# Designing a minibinder for a Bacillaceae aldo/keto reductase

The target is an aldo/keto reductase from Bacillaceae.

Target sequence: MSDFKGNEYVSKLTLGTAQLGSHYGIANKTGLPIRKERLKIIDYAINHGINSIDTSPSYGDSEILIGEYVKSQNKKKNTEIPSIITKIPSVCFNNFITSEERHQFVDKVVFNSLKRLNLTYLDNCLLHDPLDMIANQGEAVQYMLELKKRKIVKKIGVSVYEPEEVEAALSLGCLDIIQIPINVFDQRLIKKNLLRKLYEANIEIHGRSVFLQGLIFMSSNNLPKNMEGAKEFLESFRSLARKVKLDVMELALLYVRDLPELSKLIIGCETINQIKKTLILFMNLPPLEEAVIREIQDLFKYVPNEIIDPRKWS

Starting binder: MTKEEIQAIWHNYGVPAQRAFLRGDLAEAKFFLLKMLKQLEDDGATEEDVRIYMNKLPAGFVEKVLS

The two are predicted to dock like this:
């Protein structure tokens, strides 16, 4: 019985690749692994039930690494390649004057990603800057719909941060995917019932920042000065983990695993051992009691944005 | 004005104005919009340049922010 549920849970896992292309996270102690080790991480994940990979042109050389893996699997005539999620950097950040310039930029980005990934089309293509949902009269979204119509991309979406950005995405009525921050400290979307609204709109929800770049694992006594405000929340989370007889990694992972609205969970890993631990937890641990889920949501309902938003960690 | 100077003004003021608008913070959006317009004027931007940037703003931005 647990094997059926565990397989369903593992199918939600998506390998995040920001750590594979660059140094990433406040708690990163290992640095960037050598190329051979990075390829082993990808291979291990895919061979053990992870069926999708999240990347971006802005994650160093991660698209190239994934493309090397894809090419090697084609040479072995494997029919099961992972579903790839990649992204388009901000269009509106550039000072393009004409629609033609903006469309050419998007075309160039998509073409270069296809080349690096060794793909002929993109399964999933997200706007990486939520401002592109509204900038230039929503032109980037309209052009993404054209790319979908031409079958250059299968699914389109956006990566967002704020509840208002989720509301903007809902109001467009045309996105297939939304990528959102979600973890034990970040209750912003749950507080506003936005996770449920996205689910009822049949939008695939991809959860990111599950470990809040590693902050969740840091000792409350060794916090950087700019993160001293996190101490009380880390202590409360550890106290809850002890109460329910789980370690902090288990409780953090099970919380997001057990949110039924989430379609995919993006987990960044620096080592194969981290992947092994995640797979074991997803496969074998029973669901959290609803009371524990509610207690997490209550305890961390009002964690300040300075803690939950890494863009503010200056 | 050079392309780089215009891009810097847009990056420093135009982009933050739009991010504030997307968050629903109309006061902050107005603050950054007025800073952008002032900087463009001080740096000698043409009326055509100002019109081009005003047209790049989201639908309803100017109406809601300057009302």

The structures here are computed models, so every binding effect is a prediction, not a measurement.

## Around the target's Leu131, Ile134 and Gln137

In helix 1 of the binder, Ile6 grazes the target's Asn95 and Gln18 rests against its Leu131. True or false: I6E with Q18Y weakens binding?

True, predicted binding is weaker, and the starting design remains the reference. The variant has no reliable pose. Tyrosine may be too bulky beside Leu131, but the added negative charge could also matter.

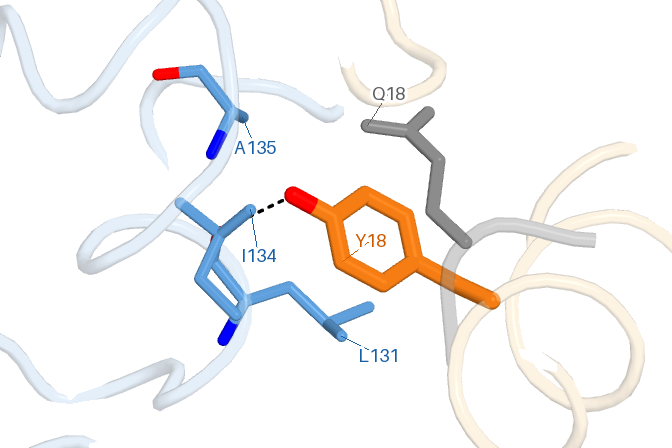
Q18Y near the target's Leu131, Ile134 and Ala135, with the old side chain gray, the new one orange and target residues blue. Throughout, dashed lines are the polar contacts of just the one model drawn; a bond that most other predictions lack is treated as absent in the text.

The binder's loop residue Ala59 only brushes the target's Gln137. Will the target be bound less tightly after A59L?

No, more tightly in the model, and this variant becomes the reference. Leucine also just brushes Gln137. A backbone hydrogen bond to Gln137 shifts from binder Leu57 to Asn55, while binder Tyr53 loses contact with Asn95. These contacts do not clearly explain the gain.

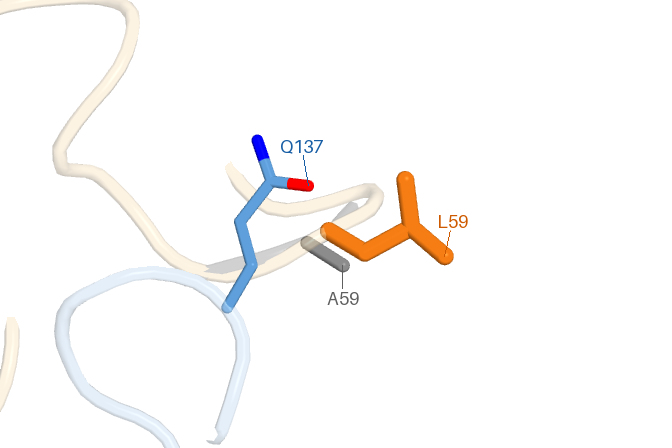
A59L beside the target's Gln137.

Binder Asn55, in helix 3, makes a backbone hydrogen bond to the target's Gln137, and the loop's Pro58 lies against Ile134. What should N55S with P58L do to complex formation?

It is predicted to be strongly disfavored, so both changes are dropped. No dependable pose emerges. Proline's ring may hold the loop against Ile134, though this step cannot separate its loss from that of asparagine.

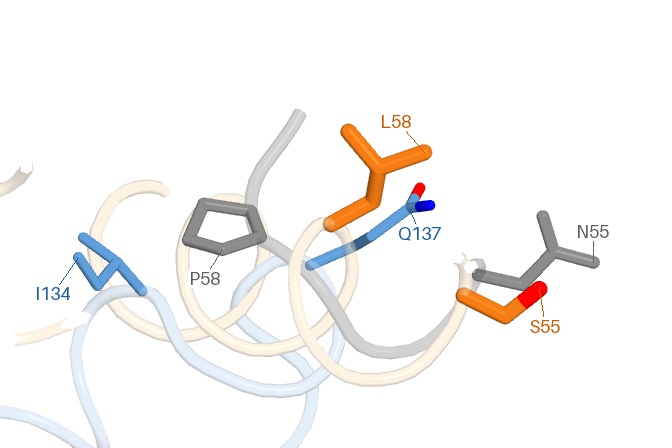
P58L and N55S laid onto the earlier pose, with the target's Ile134 and Gln137.

Leu22 in the binder's helix 1 nestles among the target's Pro130, Leu131, Ile134 and Glu165, while loop residue Leu57 skims Gln137. How should L22E with L57A compare with the reference?

Binding is likely much impaired, and the reference stays. The complex cannot be modeled with confidence. Glutamate would put a charge on a largely nonpolar patch beside acidic Glu165, a plausible cause, although shortening Leu57 may contribute.

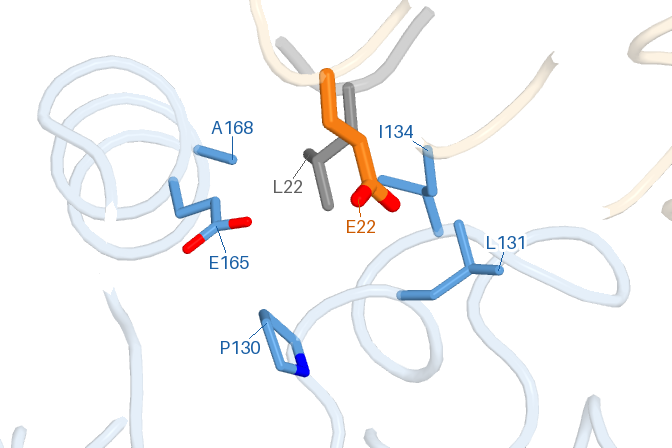
L22E laid onto the earlier pose, among the target's Pro130, Leu131, Ile134, Glu165 and Ala168.

Gly14 in the binder's helix 1 has no lasting target contact, and Leu57 still skims Gln137. True or false: G14S with L57M makes a weaker binder?

False, the predicted binding is stronger, and both changes carry forward. Ser14 stays off the target, while Met57 makes a backbone hydrogen bond to Gln137. Binder Gln7 gains contacts with Asn95 and Ile97, and His11 with Asn94. Binder Lys56 loses its bonds to Phe96 and Asn136 but also escapes the like charge of Arg102. Either change might have reseated the binder.

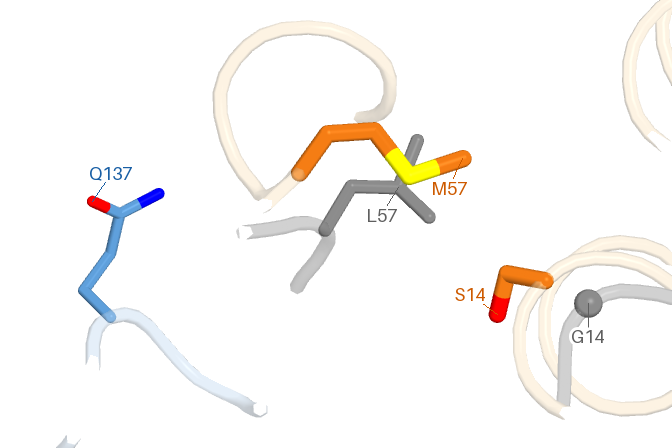
L57M and G14S, with the target's Gln137.

## The target loop around Asn95

Gln7 in the binder's helix 1 hydrogen-bonds to the target's Asn95 and leans on Ile97, whereas Phe31 in helix 2 has no regular contact. Will the target be held less tightly after Q7R with F31K?

Yes, less tightly by prediction, and the pair is set aside. Arg7 touches Asn95 and Ile97 without the hydrogen bond, and Lys31 stays clear. Binder His11 leaves Asn94, and Lys56 loses a backbone bond to Gln137. These losses may account for the decline.

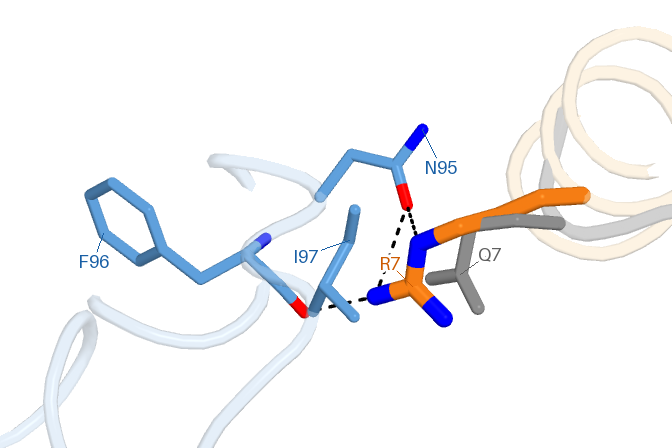
Q7R with the target's Asn95, Phe96 and Ile97.

With binder Gln7 still on Asn95 and Ile97, and Arg51 in helix 3 making no persistent contact, how should Q7R with R51E affect complex formation?

It is predicted to be disfavored, leaving the reference unchanged. Arg7 hydrogen-bonds to Asn95 and the Phe96 backbone but approaches the target's positive Arg102. Glu51 stays off the target, and binder His11 again leaves Asn94. Repulsion may offset the bonding, though R51E could share responsibility.

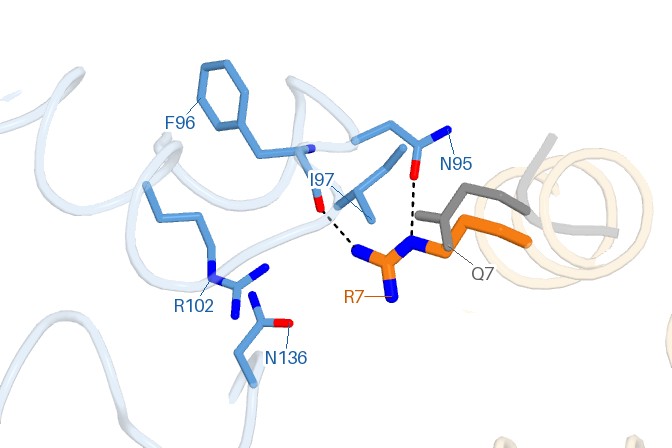
Q7R with the target's Asn95, Phe96, Ile97, Arg102 and Asn136.

Binder Gln7 has those same contacts, while Pro16 in helix 1 and Leu33 in helix 2 have no steady ones. What is expected of Q7R with P16A and L33F, relative to the reference?

Binding is likely much improved, and all three changes enter the reference. Arg7 makes a backbone hydrogen bond to Asn95, while Ala16 and Phe33 stay off the target. Binder His11 gains a bond to the Cys92 backbone, Gln18 meets Ala135 and Ile52 meets Ile97, though Asn55 and Lys56 lose backbone bonds to Gln137.

Because Q7R also appears in poorer variants, its companions may matter more. Removing proline could regularize helix 1, and phenylalanine could fill out the binder's core, but neither is tested alone.

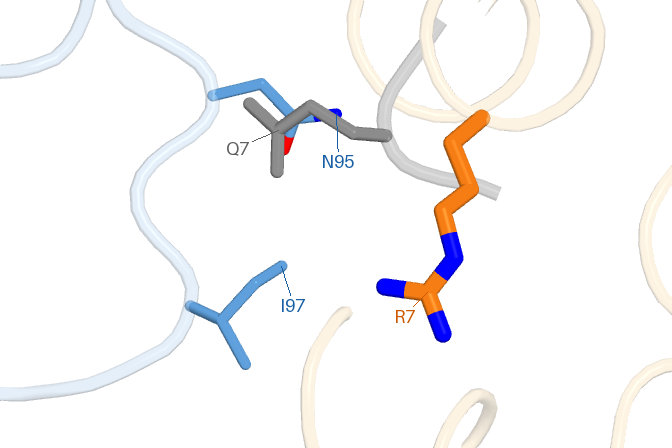
Q7R with the old binder laid onto the new pose, beside the target's Asn95 and Ile97.

## Both target loops and the binder's helices

His11 in the binder's helix 1 hydrogen-bonds to the target's Asn95 and the backbones of Cys92 and Phe93, and lies along Phe93 through Asn95. Binder Leu22 covers Pro130, Leu131, Ile134 and Glu165. True or false: H11A with L22Q weakens binding?

True, predicted binding is far weaker, and neither change is kept. No trustworthy pose remains. Alanine cannot supply histidine's side-chain bonds, and glutamine is polar for Leu22's patch, so either loss could be responsible.

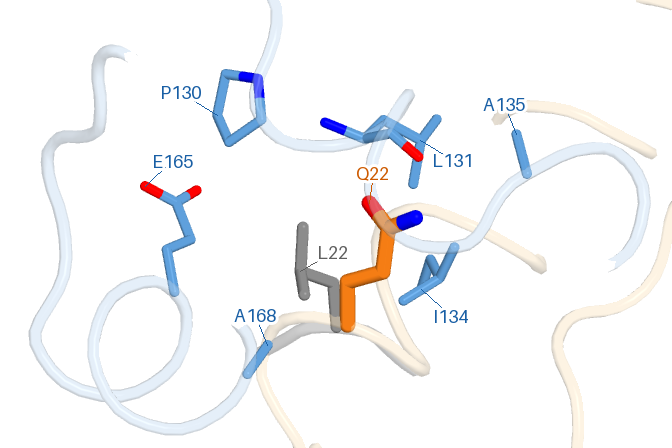
L22Q laid onto the earlier pose, with the target's Pro130, Leu131, Ile134, Ala135, Glu165 and Ala168.

Binder Phe21 in helix 1 presses on the target's Ile134, and Ile52 in helix 3 on Ile97. Will the target be bound less tightly after F21I with I52F?

Yes, much less tightly in the model, so the reference stands. The pose becomes uncertain. Both positions remain hydrophobic, suggesting that shape matters at one or both: isoleucine may fall short of Ile134, or phenylalanine may crowd Ile97.

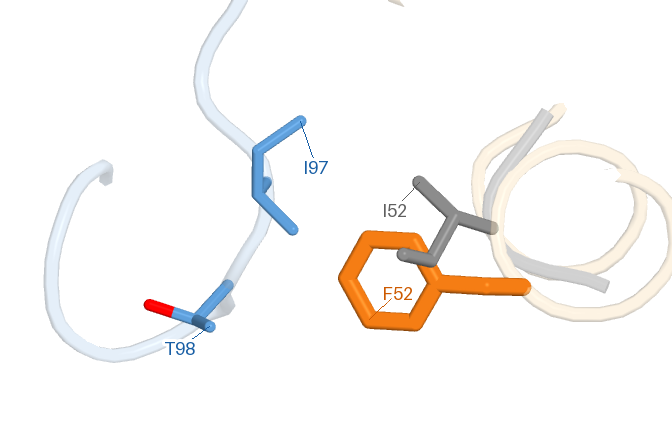
I52F laid onto the earlier pose, beside the target's Ile97 and Thr98.

In the binder's helix 3, Tyr53 now touches and hydrogen-bonds to the target's Asn95. Binder Lys56 bonds to Asn95 and the Phe96 backbone, and pairs backbone to backbone with Asn136. What should Y53N with K56R do to complex formation?

It is predicted to be essentially unaffected, and the pair is not adopted. Arg56, also long and positive, reproduces lysine's bonds. Asn53 loses steady contact, and binder Met57 loses its backbone bond to Gln137. Those contacts seem dispensable here, unless arginine compensates.

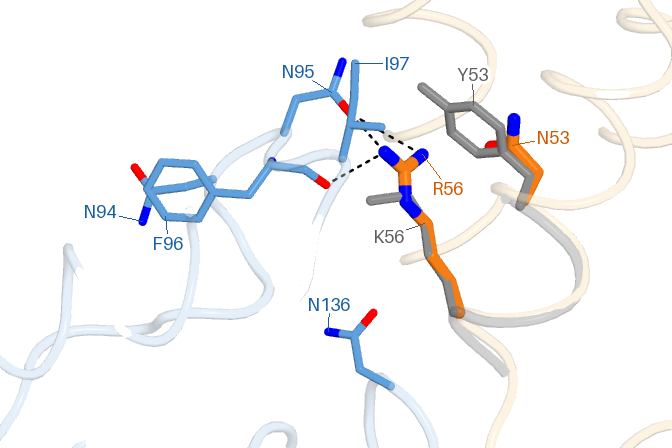
K56R and Y53N, with the target's Asn94, Asn95, Phe96, Ile97 and Asn136.

Ala8 in the binder's helix 1 grazes the target's Asn95, and loop residue Leu59 rests on Gln137. How should A8V with L59I compare with the reference?

Binding is likely comparable, and the reference is retained. Val8 and Ile59 make the same contacts as their predecessors, suggesting that these positions tolerate modest differences in nonpolar shape.

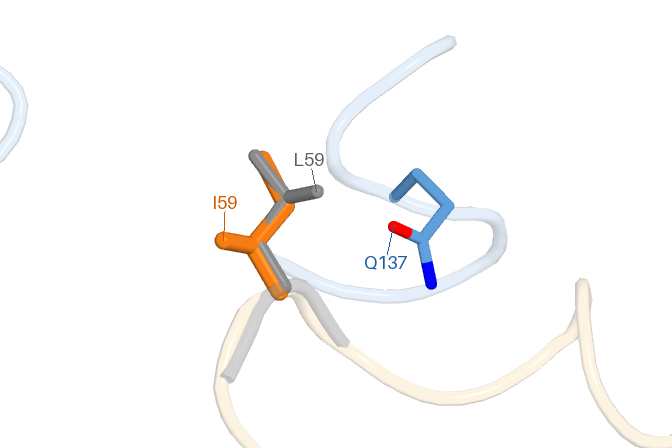
L59I beside the target's Gln137.

Binder His11 still lies along the target's Cys92 to Asn95 stretch, hydrogen-bonding to Cys92, Phe93 and Asn95. True or false: H11N alone makes a weaker binder?

True, the predicted loss is large, and histidine stays. Asn11 keeps the Phe93 backbone bond and touches Asn95, but loses the bonds to Cys92 and Asn95 and the packing against Phe93 and Asn94. Binder Lys56 also loses its bond to Asn95, and Met57 its bond to Gln137. Polarity alone seems insufficient without the reach and flat surface of histidine's ring.

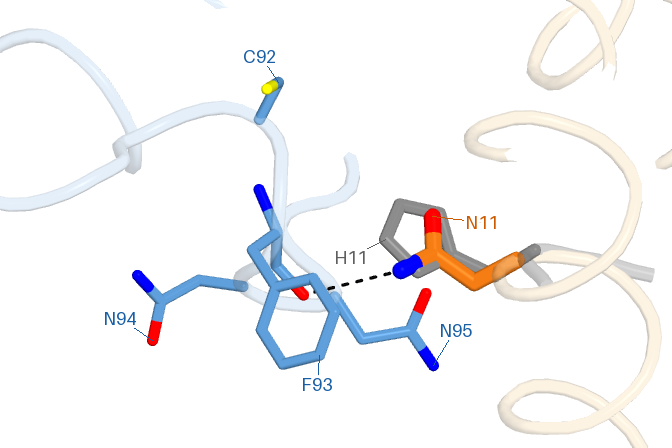
H11N with the target's Cys92, Phe93, Asn94 and Asn95.

Neither Ile6 in the binder's helix 1 nor Phe31 in helix 2 now contacts the target consistently. Will the target be held less tightly after I6K with F31K?

No, more tightly by prediction, and this variant becomes the reference. Neither lysine makes a lasting contact, so the contacts do not explain the gain. F31K also appears in an earlier, poorer variant and cannot be credited alone.

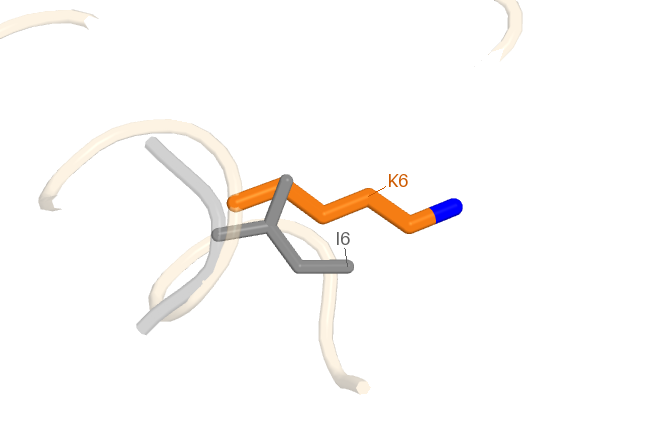
I6K, with no target residue close enough to be drawn.

## The interface as a whole

The best design carries I6K, Q7R, G14S, P16A, F31K, L33F, L57M and A59L. Its interface is modeled confidently, and its predicted binding is far better than the starting binder's.

Final binder: MTKEEKRAIWHNYSVAAQRAFLRGDLAEAKKFFLKMLKQLEDDGATEEDVRIYMNKMPLGFVEKVLS

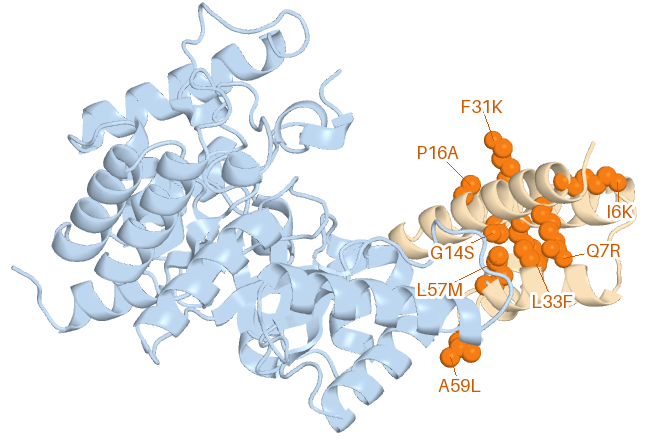
The final complex, with the target pale blue, the binder pale orange and side chains that differ from the start as orange spheres.

Along the target's Cys92 to Ile97 loop, the predictions favor histidine at binder position 11, the clearest individual preference. Ile52 supplies nonpolar contact with Ile97, and either lysine or arginine at 56 bonds to Asn95 and Phe96. Arg7 suits this loop only in some combinations.

Around the target's Pro130, Leu131 and Ile134, the models favor keeping the binder's nonpolar Phe21, Leu22 and Pro58, with Gln18 alongside and Arg19 forming a salt bridge to Asp129. Near Gln137, they favor Met57 for backbone bonding and leucine or isoleucine at 59.

The predictions argue against shrinking His11. More tentatively, since these changes come in pairs, they disfavor a polar or acidic residue at 22, an aromatic ring at 18 or 52, and replacing Phe21 or Pro58. Added positive charge near the target's Arg102 also deserves caution.